The binder in this series covers a patch of a cyanobacterial response regulatory domain-containing protein where helices meet neighbouring loops. The surface mixes hydrophobic side chains with polar and acidic ones, and an 84-residue minibinder lays two helices across it.

Target sequence: MRKILVIEDESLIRDNLLELLEIEGFDAIGADNGQAGVEIAKEFHPDVILCDVMMPKLDGYGVLEALRQEPSTADTKFVFLTASADQINLMKIRGLGIDHILKPFNVDKFLTLLEHQNS

Starting binder: SPGMTPEERAELLKEVIAISKKLVTIFLKSMVKLLRLRKRVREAKENGEGDAEALAEELKEMKKELEARYEKMKGIDDALRALL

Predicted starting complex, target first:
Amino acid sequence: MRKILVIEDESLIRDNLLELLEIEGFDAIGADNGQAGVEIAKEFHPDVILCDVMMPKLDGYGVLEALRQEPSTADTKFVFLTASADQINLMKIRGLGIDHILKPFNVDKFLTLLEHQNS
Amino acid sequence: SPGMTPEERAELLKEVIAISKKLVTIFLKSMVKLLRLRKRVREAKENGEGDAEALAEELKEMKKELEARYEKMKGIDDALRALL
Repeated sequence: MRKILVIEDESLIRDNLLELLEIEGFDAIGADNGQAGVEIAKEFHPDVILCDVMMPKLDGYGVLEALRQEPSTADTKFVFLTASADQINLMKIRGLGIDHILKPFNVDKFLTLLEHQNS
Repeated sequence: SPGMTPEERAELLKEVIAISKKLVTIFLKSMVKLLRLRKRVREAKENGEGDAEALAEELKEMKKELEARYEKMKGIDDALRALL
């Protein structure tokens, strides 16, 4: 069973993502901010981290940086969740070579990404 | 757009983000309903229940509606992006 950590500060988005993942058989938990996400990743040891880009205080880039500095999470697959209205971040994410999923997203494409990639 | 002050642009961005979050929430709720129905169809087929085919037709229609909603929401999101 794949373990998924969802880092998303908007509670309605986070809760519905968690329910979607649980229906599809993933072992999913959520964090409501970037710092909590970094701490939970060390304890939960997720296979994939889905992380919103735009969050107050510690944003998605800060989360990625913190995780890469820790040996226990440095190789964890990380996927940004971003909106298409966030064009500047889309260009930055593509330049970094990190996987991303646009919101709103296609269900089958979303689930395929979670099952087939380890980076 | 041309003619907006930095303050007006900042307020527009806040509104675009709020609308986008609402659209994402609505879409995610629809996806959850679809996946619950898909699970129910699977169970009905496995148990030989009399309504399995009717539920499968409902699922087929819901998939069509969700795909159409996805395309509309993507178009709305693209239009909101153009305002910035």

Every effect reported here rests on a computed assessment of a predicted interface, so neither structures nor outcomes are measured. Each trial makes substitutions in the binder and is compared with the running best, initially the starting design.

## Trial 1: K21N/R81I

K21, on the binder's first helix, rests against target I13, while R81, on the second, meets target A85. Changing both is predicted to improve binding, and the pair enters the running best. N21 touches target E10 and I13, and I81 covers target S84 and A85. Shorter, uncharged side chains may fit more snugly, though their separate contributions are unknown.

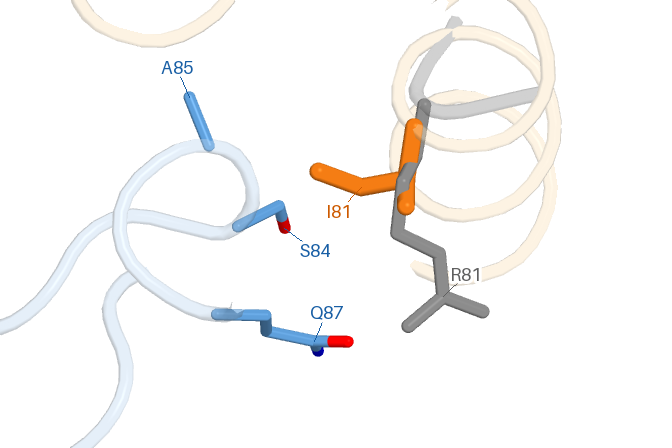
R81I beside target S84, A85 and Q87, with the old side chain gray, the new one orange and target residues blue. Only one of the repeated predictions is pictured each time, with dashes for its possible hydrogen bonds; the text follows the consensus of the predictions, so the two can differ.

## Trial 2: L28F

Binder L28 nestles among target I13, N16, L17 and F105. With phenylalanine there, predicted affinity decreases, so leucine stays. The ring reaches the same neighbours, which suggests that its bulk or flat shape suits this largely hydrophobic pocket less well.

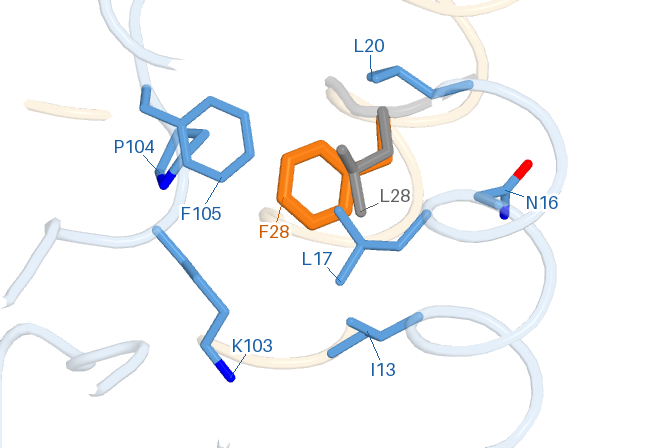
L28F among target I13, N16, L17, L20 and F105.

## Trial 3: I81S

The binder's I81 lies against target S84 and A85. Serine leaves predicted affinity about the same and is not kept. It only grazes target S84, A85 and Q87, so isoleucine's packing apparently adds little.

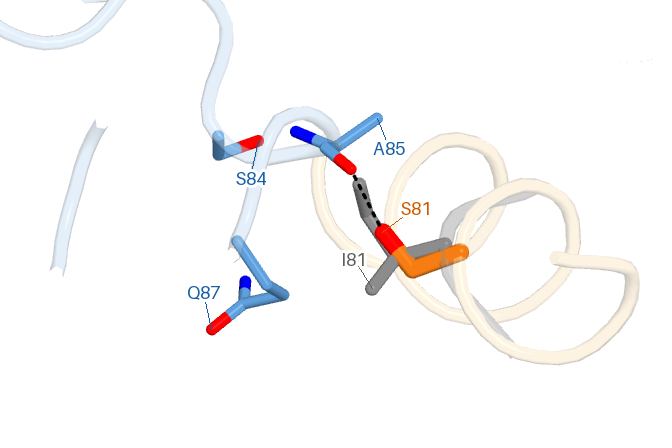
I81S near target S84, A85 and Q87.

## Trial 4: R36K/Y70Q

Binder R36 forms a salt bridge with target E19 and leans on target I23, while binder Y70 covers target P104 and F105. Predicted binding is essentially unchanged, and the running best stands. K36 preserves the positive charge and both contacts. Q70 merely brushes target F105 and N106, a loss of packing that this design seems to tolerate.

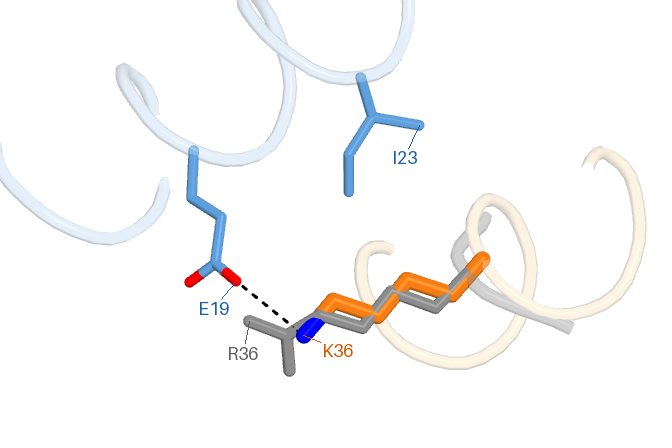
R36K with target E19 and I23.

## Trial 5: D77I

On the binder's second helix, D77 makes a hydrogen bond to target S84. The substitution is predicted to impair binding and is dropped. Isoleucine hardly reaches the serine and its side chain cannot form hydrogen bonds, so losing that polar link is the likely cost in this design.

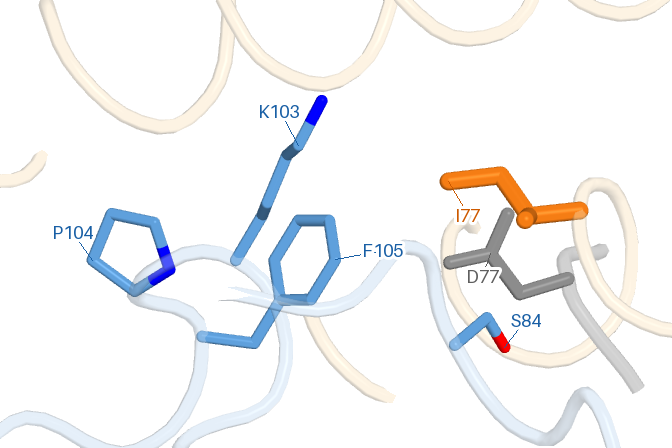
D77I with target S84, K103, P104 and F105.

## Trial 6: V24T

Binder V24 sits against target I13 and K103. Predicted affinity holds steady with threonine, and valine stays. T24 keeps both neighbours and adds target F105, while other contacts nearby come and go. Threonine's branched shape resembles valine's, which may explain why its hydroxyl is accepted.

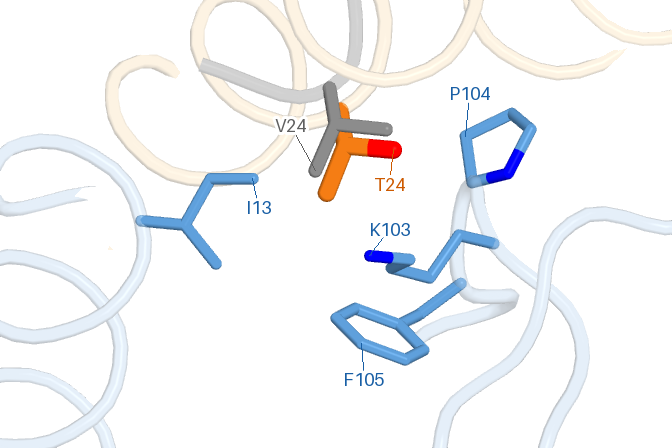
V24T beside target I13, K103, P104 and F105.

## Trial 7: F27L/M73I

Binder F27 touches target P104, whereas binder M73 has no lasting contact with the target. Predicted affinity increases, and both substitutions join the running best. L27 and I73 now meet that proline from different helices. Binder V24 also gains target F105, and binder L66 gains target V107, although binder R38 loses a salt bridge to target D108. Together, the compact hydrophobic side chains may let the helices settle better around this loop.

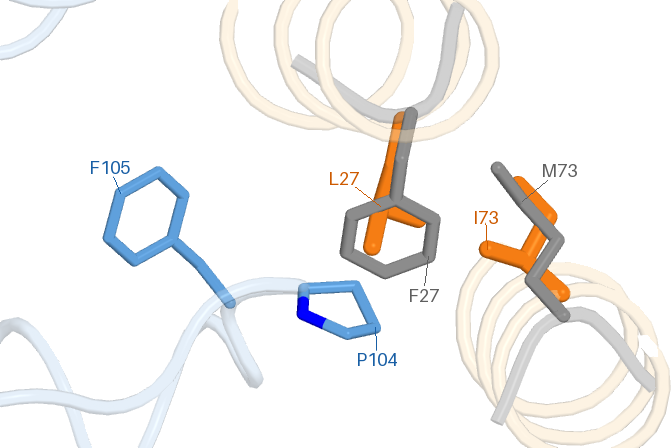
F27L/M73I with target P104 and F105.

## Trial 8: R36F/K74E

Binder R36 pairs with target E19 and touches target I23; binder K74 lies against target P104. The combination is predicted to impair binding and is set aside. F36 keeps the I23 contact but cannot form the salt bridge, and E74 has no steady partner. Binder K63 also loses its salt bridge to target D108. Removing positive charge near an acidic surface is a plausible cause, but either substitution could be responsible.

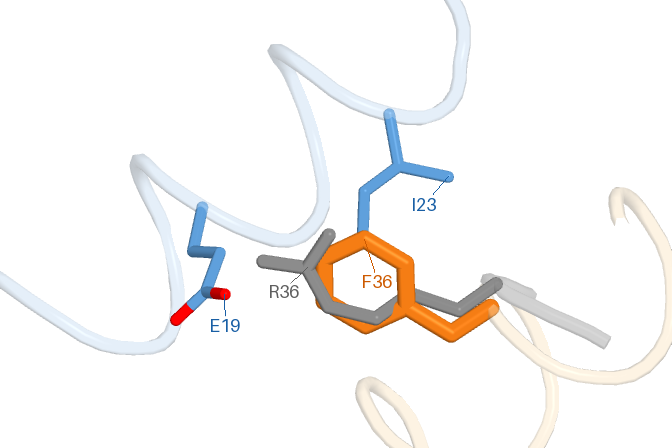
R36F next to target E19 and I23.

## Trial 9: V24F

Binder V24 now contacts target I13, P104 and F105. Phenylalanine makes little difference to predicted binding, so the running best keeps valine. The ring adds target K103, but binder L27 loses target P104 and binder L28 loses target F105. The gains and losses may simply cancel.

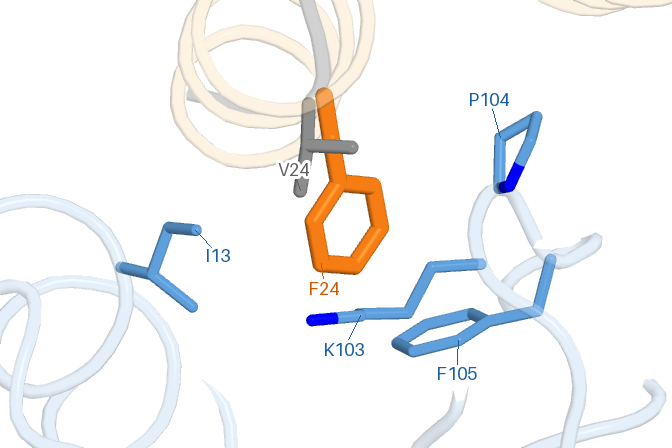
V24F among target I13, K103, P104 and F105.

## Trial 10: K74E/D77L

In the running best, both K74 and D77 rest on target P104. Predicted affinity decreases sharply, and neither substitution is kept. L77 still touches the proline, but E74 does not, and the salt bridge from binder K63 to target D108 disappears again. K74E is common to this setback and trial 8, making the charge reversal a suspect, though neither trial tests it alone.

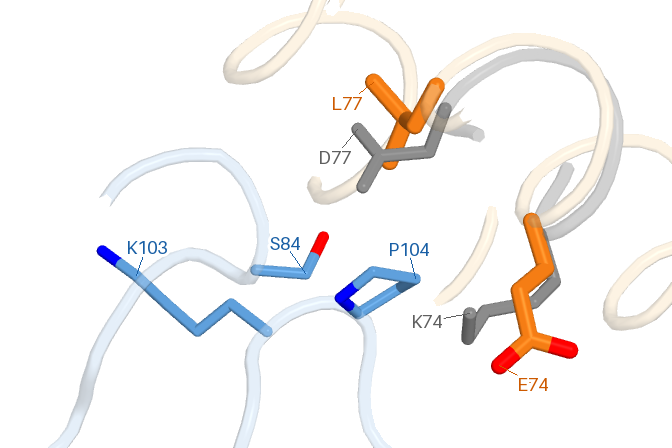
K74E/D77L near target S84, K103 and P104.

## Trial 11: K33E/D77I

Binder K33 has no consistent target partner, and binder D77 touches target P104. This pair is predicted to leave binding about where it was, and is not carried forward. E33 stays off the target, I77 keeps the proline contact, and binder D78 gains a hydrogen bond to target S84. The contrast with trial 5 may arise because D77 no longer has that hydrogen bond to lose, although K33E could also contribute.

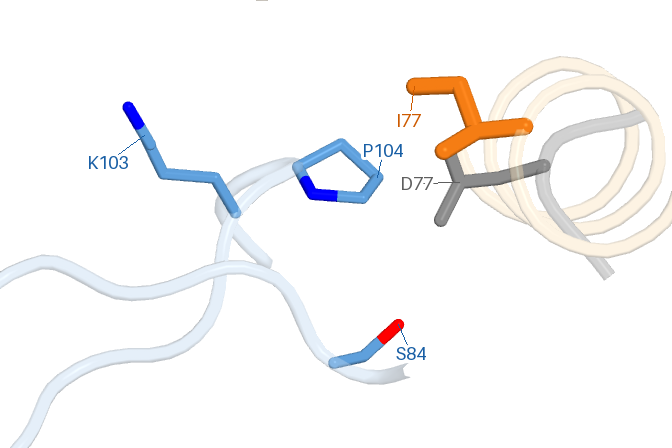
D77I beside target S84, K103 and P104.

## Trial 12: K29N/Y70T

Binder K29 only skims target N16, while binder Y70 lies across target F105 and N106. The pair is predicted to impair binding severely and is discarded. N29 remains marginal, but T70 loses steady contact, and binder K63 and L66 lose target D108 and V107, respectively. Position 70 seems the likelier cause. Glutamine is tolerated there in the earlier design of trial 4, so threonine's shorter reach or weaker preference for helices may matter more than the missing ring.

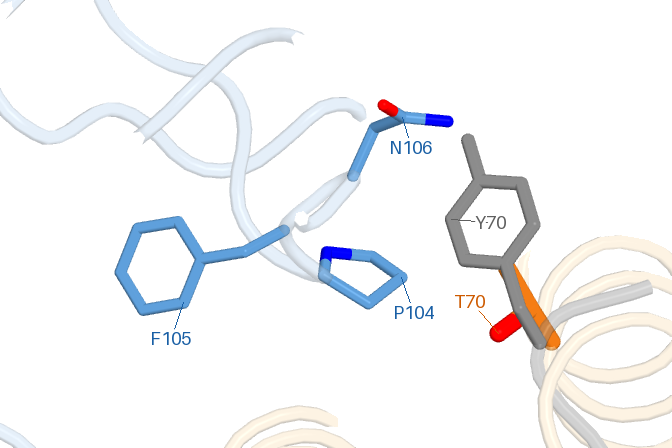
Y70T with target P104, F105 and N106.

## Trial 13: I81Y

Binder I81 still sits on target S84 and A85. Tyrosine is predicted to improve binding and becomes part of the running best. Its contacts shift to target A83 and S84. A broad ring probably covers this loop of small residues more effectively than isoleucine or serine can.

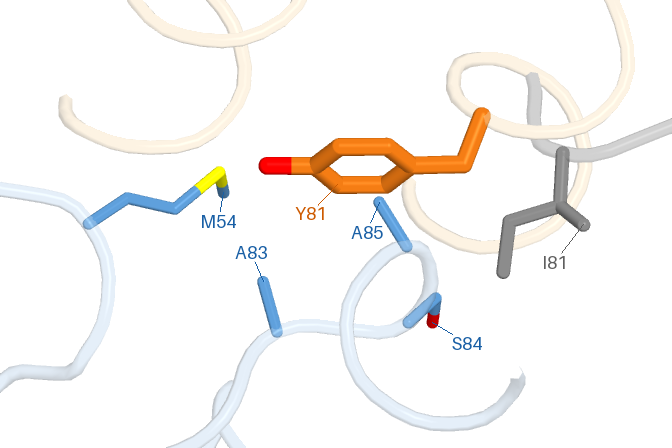
I81Y near target M54, A83, S84 and A85.

## Trial 14: L28R

Binder L28 occupies the pocket formed by target I13, N16, L17 and F105. Arginine brings a large decrease in predicted affinity, and leucine is retained. The modelled arrangement is too uncertain for new contacts to be described. Burying a long, charged side chain is probably costly in a pocket that also disfavors phenylalanine.

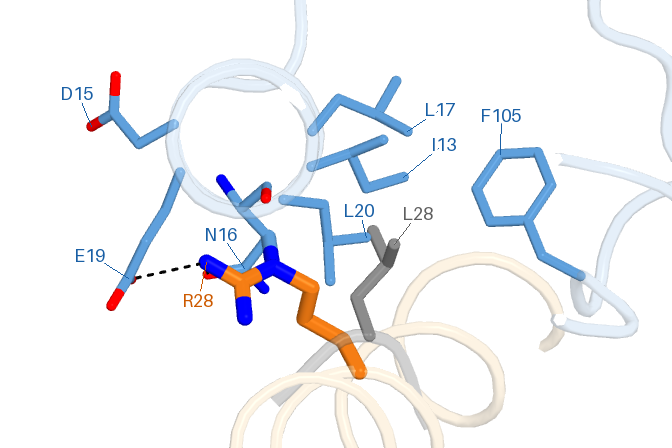
L28R with target I13, N16, L17, L20 and F105.

## Trial 15: L27Q

Binder L27 leans on target P104. There is no appreciable change in predicted affinity with glutamine, so leucine remains. Q27 makes a hydrogen bond to the backbone of target F105, and binder M31 picks up target F110. These additions may offset the lost packing against the proline.

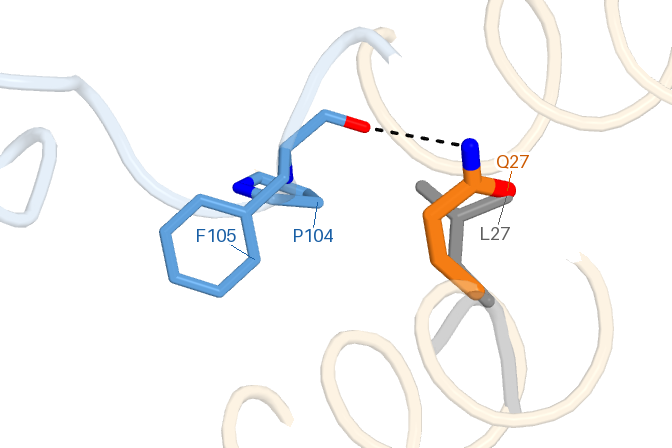
L27Q beside target P104 and F105.

## Trial 16: R38Q/Y81E

Binder R38 forms a salt bridge with target E24, and binder Y81 covers target A83 and S84. Predicted affinity decreases, leaving the running best unchanged. Q38 has no stable contact, while E81 touches target A85 and hydrogen-bonds to target Q87. The new contacts apparently fail to make up for the salt bridge and ring, whose individual costs cannot be separated here.

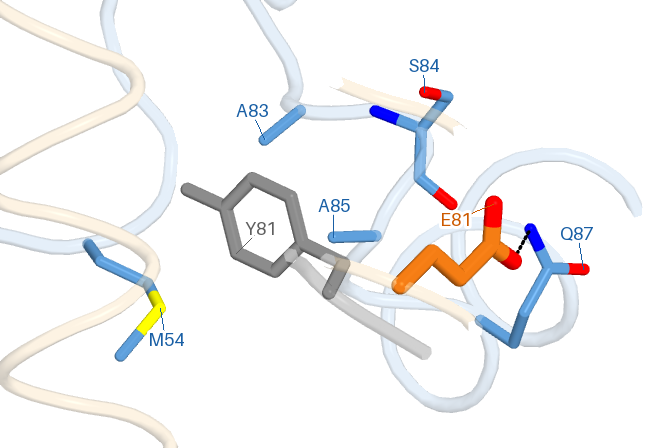
Y81E near target A83, S84, A85 and Q87.

## The overall best

The design from trial 13 ranks highest, with predicted binding far better than that of the start. Relative to the starting sequence, it carries K21N/F27L/M73I/R81Y.

Final binder: SPGMTPEERAELLKEVIAISNKLVTILLKSMVKLLRLRKRVREAKENGEGDAEALAEELKEMKKELEARYEKIKGIDDALYALL

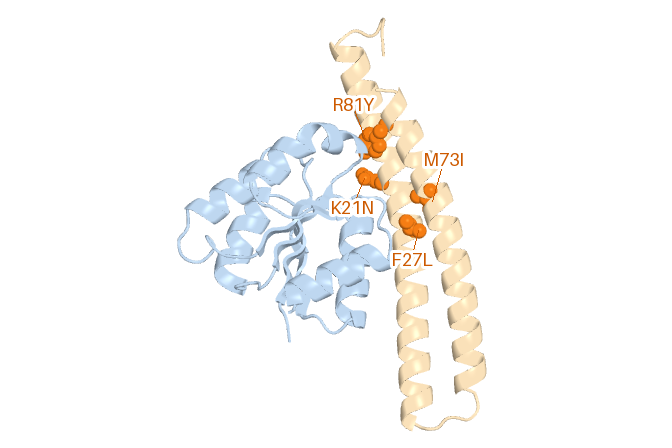
The whole final complex, with the target pale blue, the binder pale orange and side chains that differ from the start as orange spheres.

## What this target wants from a binder

The predictions favor a hydrophobic face on the binder's first helix, where V24, L28, M31, V32 and L35 cover target I13, L17, L20, F105 and V107. Position 28 is selective, preferring leucine to phenylalanine and especially to arginine. Positions 24 and 27 are more forgiving: the former accepts threonine or phenylalanine, and the latter glutamine.

On the second helix, the favored design places Y70 against target F105 and N106, and I73, together with the first helix's L27, against target P104. Tyrosine at binder position 81, covering target A83 and S84, is the only substitution predicted to improve binding when tested alone.

Around this core, binder R36, R38 and K63 pair with target E19, E24 and D108, and lysine appears to serve at position 36 too. The predictions favor keeping these positive charges and avoiding glutamate at 74 or threonine at 70, though that evidence comes from paired substitutions. Aspartate at 77 appears worth keeping wherever it supplies the hydrogen bond to target S84.